# Tuning a nanobody against a Brachyspira protein, swap by swap

The surface this nanobody covers pairs a helix with the edge of a neighbouring strand, mixing oily side chains with charged ones. It belongs to a putative Se/S carrier protein-like domain-containing protein from Brachyspira. All structures and binding outcomes here are computed, not measured.

Target sequence: MTKSFCYLKTPRDLIKAEKILSDAGIEVIVRPAPEPIFGVCNMAIDIKDNDKVYIVSLLEAAGLVVLIKDSE

Starting nanobody: EVQLLESGGGEVQPGGSLRLSCAASGFTLSRYFMSWYRQAPGKQREWVSTIISPTNTKYAESVKGRFTISRDNAKNTLYLQMSSLRAEDTAVYYCAKIFWIIVSTSNIDAEANYWGQGTLVTVKP

The predicted pose of the binder on its target:
Amino acid sequence: MTKSFCYLKTPRDLIKAEKILSDAGIEVIVRPAPEPIFGVCNMAIDIKDNDKVYIVSLLEAAGLVVLIKDSE
Amino acid sequence: EVQLLESGGGEVQPGGSLRLSCAASGFTLSRYFMSWYRQAPGKQREWVSTIISPTNTKYAESVKGRFTISRDNAKNTLYLQMSSLRAEDTAVYYCAKIFWIIVSTSNIDAEANYWGQGTLVTVKP
């Protein structure tokens, strides 16, 4: 199964995202970013492919800028 | 093997309509963000539309209100319904599988890892 990563711009945004996702019943695993990406915090949330559409919807509704990257 | 096959292009008069299809194989289309792009002769490829979910679709300003992106999960097929076509819509249209996307309420920035071969849409002057 393809793994994807969710990035936020700042550590504060990441903490907010973690709470939103956790409150929605989504498993949240925060790890060091597998590679540096300019403009986002150096930690990322591991996400399942099945969750990424829902995650984008939740975080976008909360006013967060969300970066999703598939592992390729 | 991931494959994307566009169809439905053709020649139309200004104000006409066309529906483009993109048959996907080698992956489940609904698990990924999918986009349409187009490239007019002598111009750079430009973004047209992205589907995030059936209720969350994004459009370039130049096509907003005229084009509708959709998908049929049972057929693993992406669609672009085009209406009120204009001469400037003449282009080769490409279906794309997105592997990298930035989403905000007002903006999309995306990068594709797979492209179809394209289907030509010609709007007569």

Numbering runs sequentially along each chain, not by an antibody scheme. Of the nanobody's binding loops, CDR1 and CDR2 meet the target's helix around K52, V56 and E60, while CDR3 follows its strand from V66 to D70. Each candidate is made from, and compared with, the best design so far, called the incumbent.

## Y32S + V103I + T105P

Binder Y32 rests on target D70, and binder T105 grazes target E60. Binder V103 lies against target V56 and E60, with a backbone hydrogen bond to V66. What happens when all three change?

Result: The modelled interaction is about the same, so the starting design stays. I103 keeps valine's contacts, S32 brushes target K52, and P105 skims target G63 and V65. Binder K97 gains a salt bridge to target D70 and binder S104 meets target V65, perhaps offsetting the lost tyrosine packing.

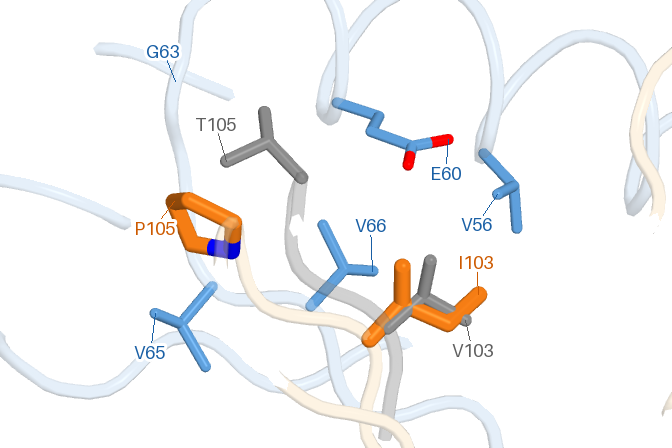
V103I and T105P, with old side chains in gray, new ones in orange, and target V56, E60, G63, V65 and V66 in blue. Here and below, any dashes link polar atoms that lie close in one sampled model; a bond that most other predictions lack is treated as absent in the text.

## S53W

In CDR2, binder S53 only just reaches target V53. What does a large tryptophan do here?

Result: The modelled interaction gets much weaker, and no reliable pose emerges. There may be too little room beside the helix for the double ring.

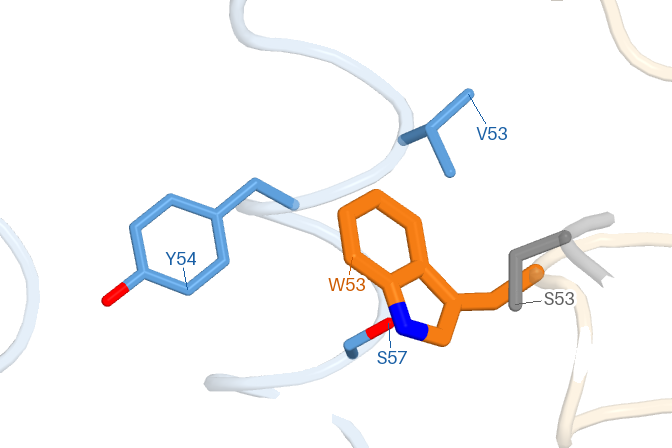
S53W beside target V53, Y54 and S57.

## F99S + I102T + V103Y

Binder F99 and V103 form backbone hydrogen bonds with target D70 and V66, while binder I102 leans on target L67. How does CDR3 fare with two small polar residues and a tyrosine?

Result: This candidate is far weaker in the model and has no dependable placement. Lost oily surface or crowding at position 103 could disturb the strand pairing, but the swaps cannot be judged separately.

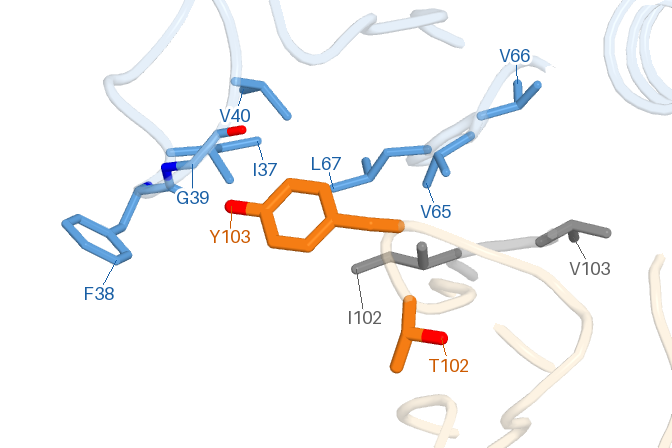
V103Y and I102T laid onto the incumbent's pose, with target residues including V65, V66 and L67.

## I52D + K58N + V103L

Binder I52 touches target V56, binder K58 forms a salt bridge with target E60, and binder V103 contacts both. What follows from changing these helix contacts together?

Result: The modelled interaction weakens sharply, leaving the pose uncertain. Aspartate puts a charge by an oily valine, asparagine cannot form a salt bridge, and leucine branches differently from valine. Any of these may contribute.

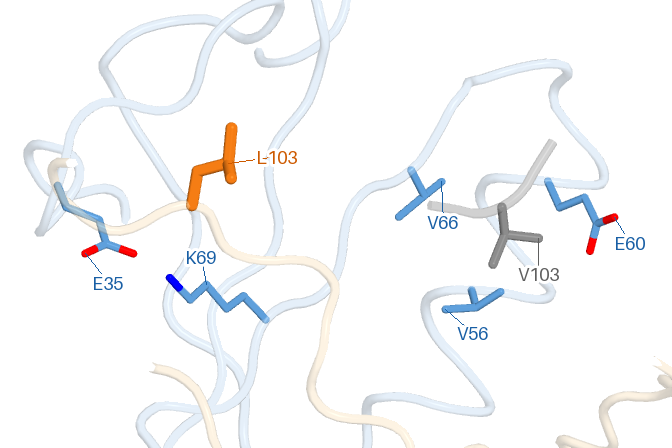
V103L laid onto the incumbent's pose, with target residues including V56, E60 and V66.

## W100F

Binder W100 lies across target L67 and K69 on the strand. Does a smaller aromatic ring make a difference?

Result: The modelled interaction gets stronger, and W100F is carried forward. F100 keeps both partners, while binder F99 now packs against target K69 and binder S104 against target V65. The compact ring probably lets the loop settle more closely along the strand.

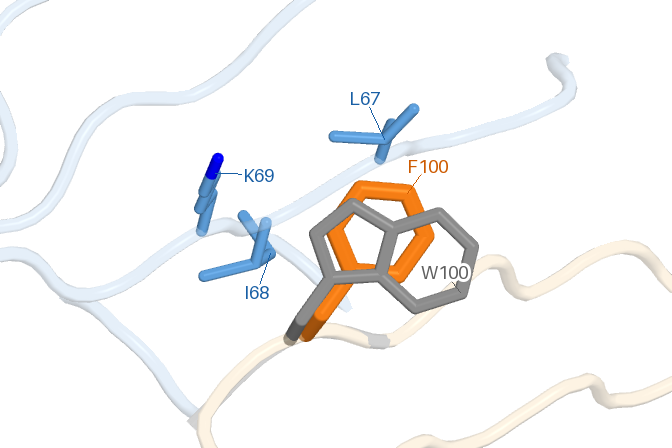
W100F with target L67, I68 and K69.

## F33I + I101L + N113S

Binder F33 covers target K52, V56 and I68. Binder I101 also packs against I68 and bonds to its backbone, while binder N113 grazes target E72. What do isoleucine, leucine and serine make of these places?

Result: The predicted interaction is weaker. I33 hardly reaches target V56, L101 keeps only the backbone bond, and binder V103 loses V56. A new hydrogen bond from binder N56 to target S57 apparently cannot make up for the lost packing. Shape seems to matter as well as oiliness.

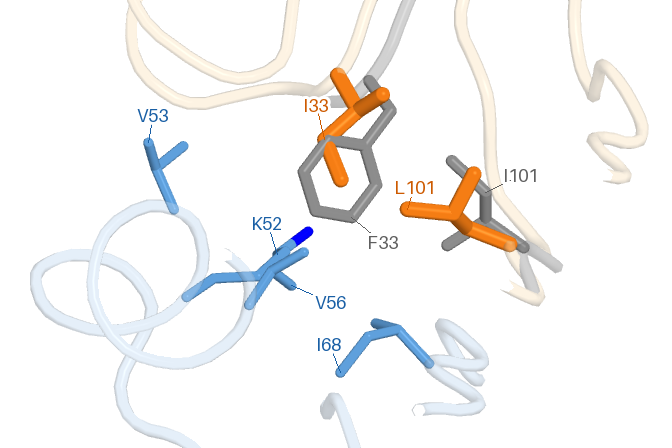
I101L and F33I among target K52, V53, V56 and I68.

## V103W

Binder V103 sits where helix meets strand, touching target V56, E60 and V66. How does tryptophan compare?

Result: A much weaker modelled interaction follows, with no trustworthy pose. Because the backbone here is tied to the target's strand, such a large side chain likely has little freedom to avoid the helix.

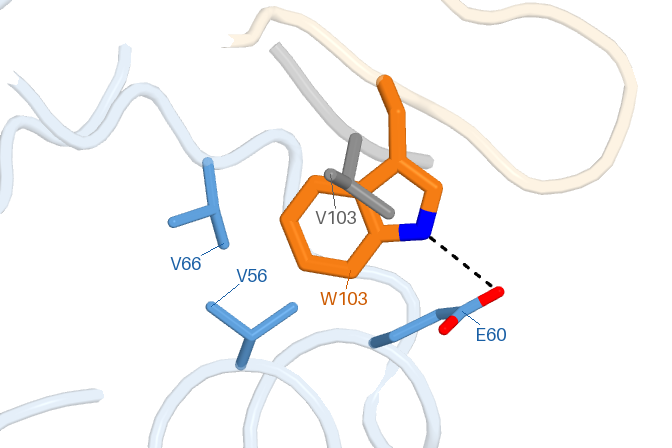
V103W with target V56, E60 and V66.

## R31L + Y32S + F100G

In the incumbent, R31 forms a salt bridge with target D49 and a backbone hydrogen bond to K52. Binder Y32 hydrogen-bonds to target T2, and binder F100 covers target L67 and K69. What comes of shortening all three?

Result: The modelled interaction gets weaker. L31 retains the backbone bond without the salt bridge, S32 brushes target K52, and G100 scarcely meets target I68 and K69. Losing the ring is a plausible cause, since glycine offers no side chain and loosens a loop, but it is not tested alone.

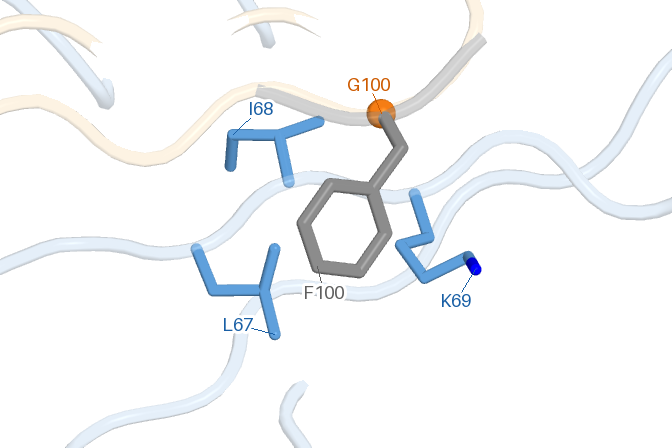
F100G beside target L67, I68 and K69.

## I102F

Binder I102 rests on target L67. What if this branched side chain becomes a flat ring?

Result: The swap weakens the modelled interaction. F102 packs against target V65 instead of L67, which suggests that the L67 contact is the more useful one.

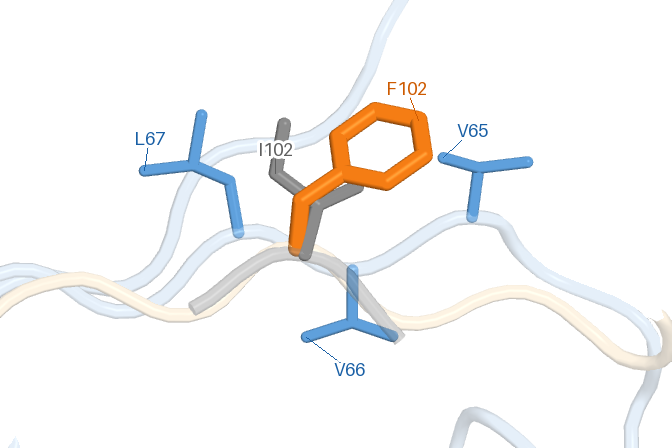
I102F with target V65, V66 and L67.

## Y32N + F100E + I102D

Binder Y32 bonds to target T2. Binder F100 and I102 share target L67, and F100 also touches target K69. How do an amide and two acids fare in their place?

Result: The modelled interaction comes out weaker despite new polar contacts. N32 hydrogen-bonds to target K52, and binder E100 and K97 form salt bridges with target K69 and D70, respectively. D102 still touches target L67, but E100 does not, and binder I101 stops packing against target I68. Exposed salt bridges probably repay little of the cost of placing charges on an oily patch.

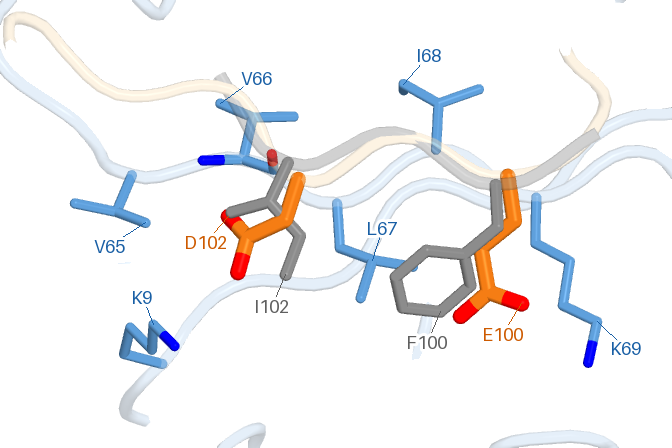
F100E and I102D with target K9 and the stretch from V65 to K69.

## V103I

Binder V103 contacts target V56 and E60 and bonds to the backbone of V66. What does one extra carbon do on its own?

Result: Little changes in the modelled interaction, and the incumbent keeps valine. I103 makes the same contacts, though binder S104 slips off target V65. Isoleucine branches next to the backbone as valine does, which may explain the tolerance.

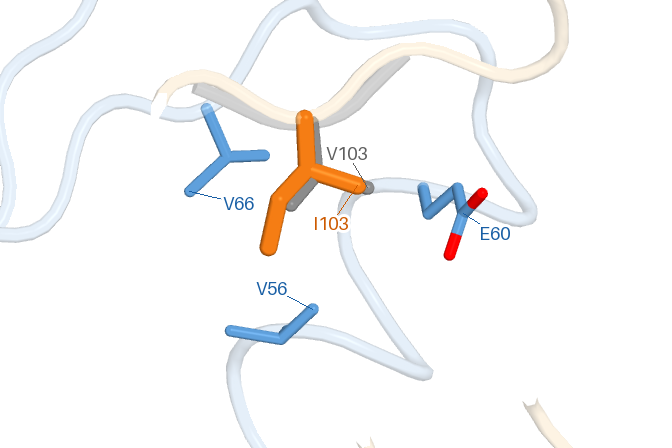
V103I with target V56, E60 and V66.

## F99P

Binder F99 leans on target K69 and shares a backbone hydrogen bond with D70. What is the effect of a rigid proline?

Result: The modelled interaction becomes far weaker, and the nanobody finds no convincing pose. Proline lacks a backbone NH and restricts the chain's shape, so it probably disrupts pairing with the strand.

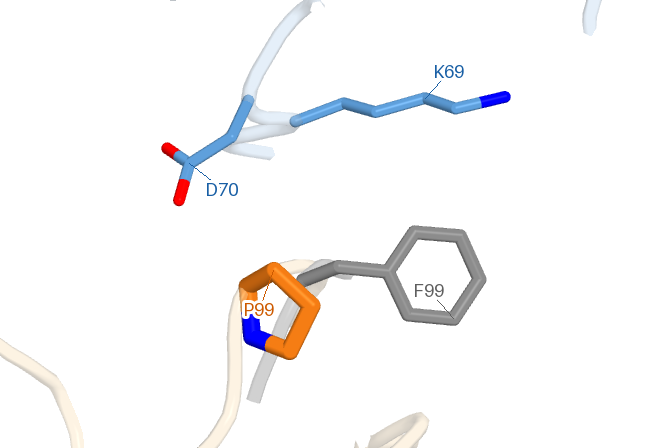
F99P beside target K69 and D70.

## F33L + K97Q + F100E

Binder F33 spans target K52, V56 and I68, and binder F100 spans target L67 and K69. Binder K97 has no lasting contact in the incumbent. Where does replacing both rings and the lysine lead?

Result: Predicted binding is much weaker. No reliable pose shows why, but removing aromatic cover from helix and strand at once is a reasonable suspect.

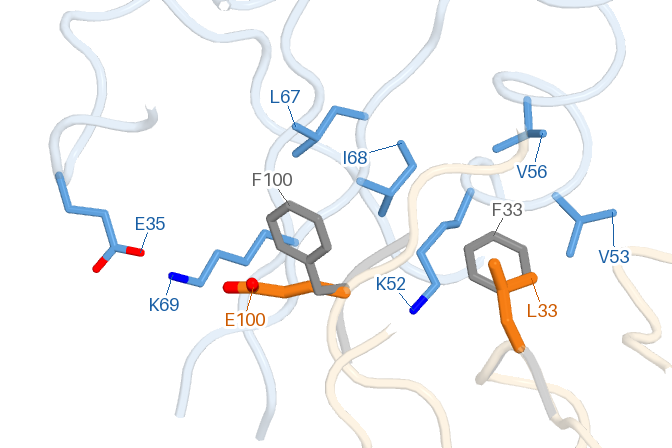
F100E and F33L laid onto the incumbent's pose, with target residues including K52, V56, L67, I68 and K69.

## F99L + F100Y + I101M

Binder F99, F100 and I101 line the target's strand from L67 to D70. What do three chemically similar replacements do?

Result: Together they greatly weaken the modelled interaction. The backbone bonds survive and Y100 keeps its partners, but L99 no longer packs against target K69, nor M101 against target I68. Backbone pairing seems to need well-fitted side chains around it.

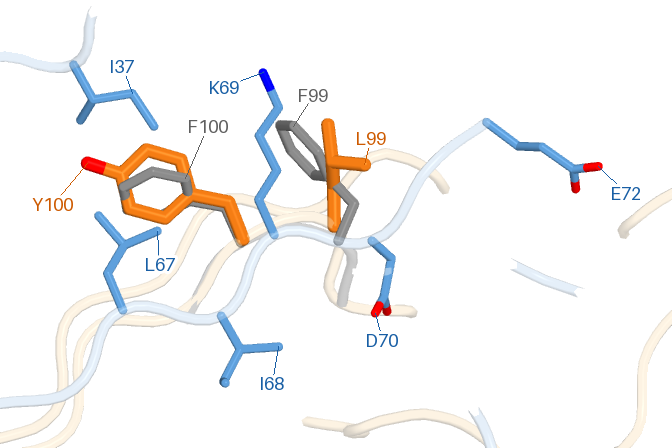
F100Y and F99L with target residues including L67, I68, K69 and D70.

## R31H

Binder R31 pairs its charge with target D49 and makes a backbone hydrogen bond to K52. Does histidine shift the balance?

Result: The modelled interaction holds roughly steady, and arginine stays. H31 keeps the backbone bond and gives up the salt bridge, implying that this charge pair adds little.

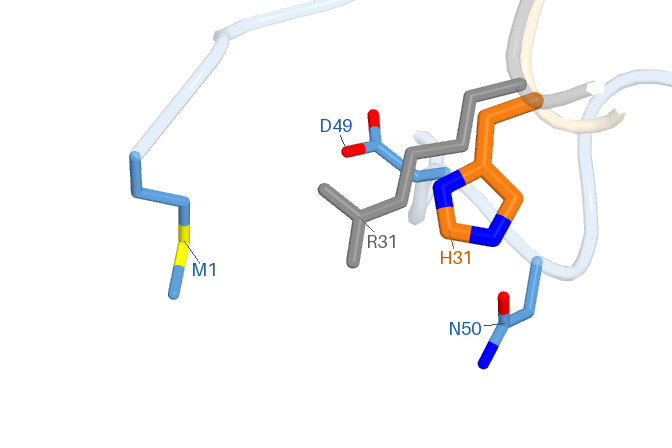
R31H near target M1, D49 and N50.

## F33L + S104Y + T105V

Binder F33 lies over target K52, V56 and I68, while binder S104 and T105 touch target V65 and E60. What happens when CDR1 gives up a ring and CDR3 takes one on?

Result: The modelled interaction is far weaker, with no clear pose. Every candidate replacing F33 so far has lost ground, hinting that its ring matters, though crowding by Y104 could also be responsible.

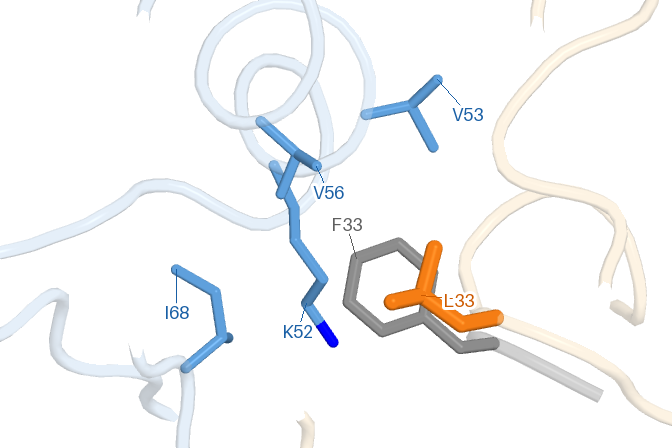
F33L with target K52, V53, V56 and I68.

## I52Y

Binder I52 sits against V56 on the target's helix. How does tyrosine suit that spot?

Result: Modelled binding weakens greatly. Y52 still touches target V56, and binder N56 gains a hydrogen bond to target S57, so the contacts do not explain the drop.

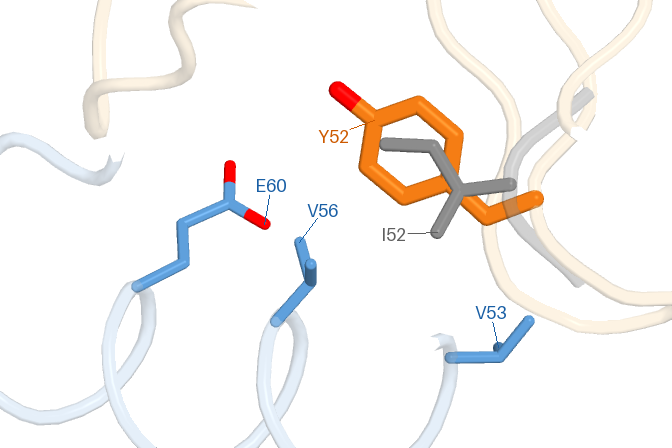
I52Y beside target V53, V56 and E60.

## Y32N

Binder Y32 hydrogen-bonds to target T2. What does asparagine do without the two acidic swaps that accompanied it earlier?

Result: The modelled interaction strengthens, and Y32N joins W100F in the incumbent. N32 hydrogen-bonds to target K52 instead, plausibly anchoring CDR1 to the helix. The acids evidently masked a useful swap.

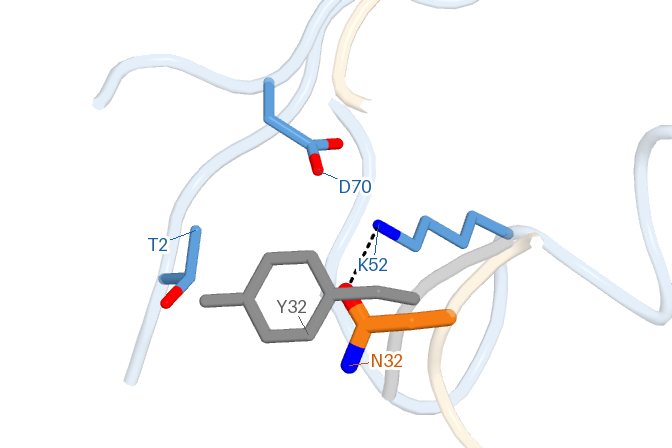
Y32N with target T2, K52 and D70.

## I102L + S106N + A110V

Binder I102 touches target L67, whereas binder S106 and A110 have no consistent partner on the target. What do these CDR3 swaps bring?

Result: A stronger modelled interaction makes this candidate the incumbent. L102 stays on target L67, and N106 and V110 still lack steady contacts. Binder R31 gains packing against target N50, while binder V103 loses target V56 and binder T105 loses target E60. Leucine may fit better, or the loop may shift, but the contacts give no clear reason and no single swap can be credited.

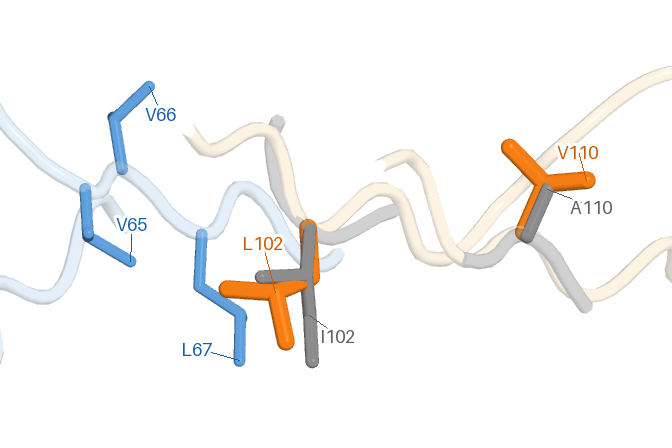
I102L and A110V with target V65, V66 and L67.

## The final design

The best design carries Y32N + W100F + I102L + S106N + A110V. Its modelled interaction is far stronger than the starting nanobody's, and its interface is predicted with confidence.

Final sequence: EVQLLESGGGEVQPGGSLRLSCAASGFTLSRNFMSWYRQAPGKQREWVSTIISPTNTKYAESVKGRFTISRDNAKNTLYLQMSSLRAEDTAVYYCAKIFFILVSTNNIDVEANYWGQGTLVTVKP

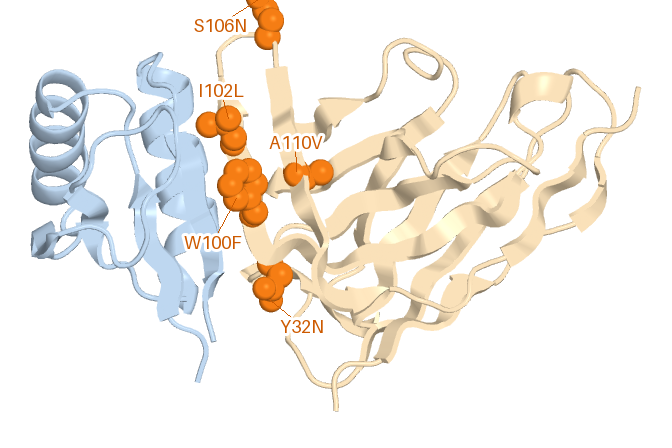
The whole final complex, with the target in pale blue, the binder in pale orange and the side chains that differ from the start as orange spheres.

## What this target wants from a binder

The predictions favor a CDR3 that pairs with the target's strand, with backbone bonds from binder positions 99, 101 and 103 to target D70, I68 and V66. Fitted hydrophobic side chains support that pairing: phenylalanines at 99 and 100 around target K69 and L67, isoleucine at 101 on target I68, and leucine or isoleucine at 102 on target L67. Binder position 103 suits a compact valine or isoleucine.

Along the helix, the favored designs keep binder F33 bridging to the strand, binder I52 on target V56, and binder N56 and K58 facing target E60. Asparagine at binder position 32 adds a hydrogen bond to target K52, while position 31 accepts arginine or histidine.

The predictions disfavor bulky rings at binder positions 52, 53, 102 and 103, and proline at 99. Less certainly, since the evidence comes from combined swaps, they also argue against removing the rings at 33 and 100, reshaping 101, or trading oily contacts for acidic side chains.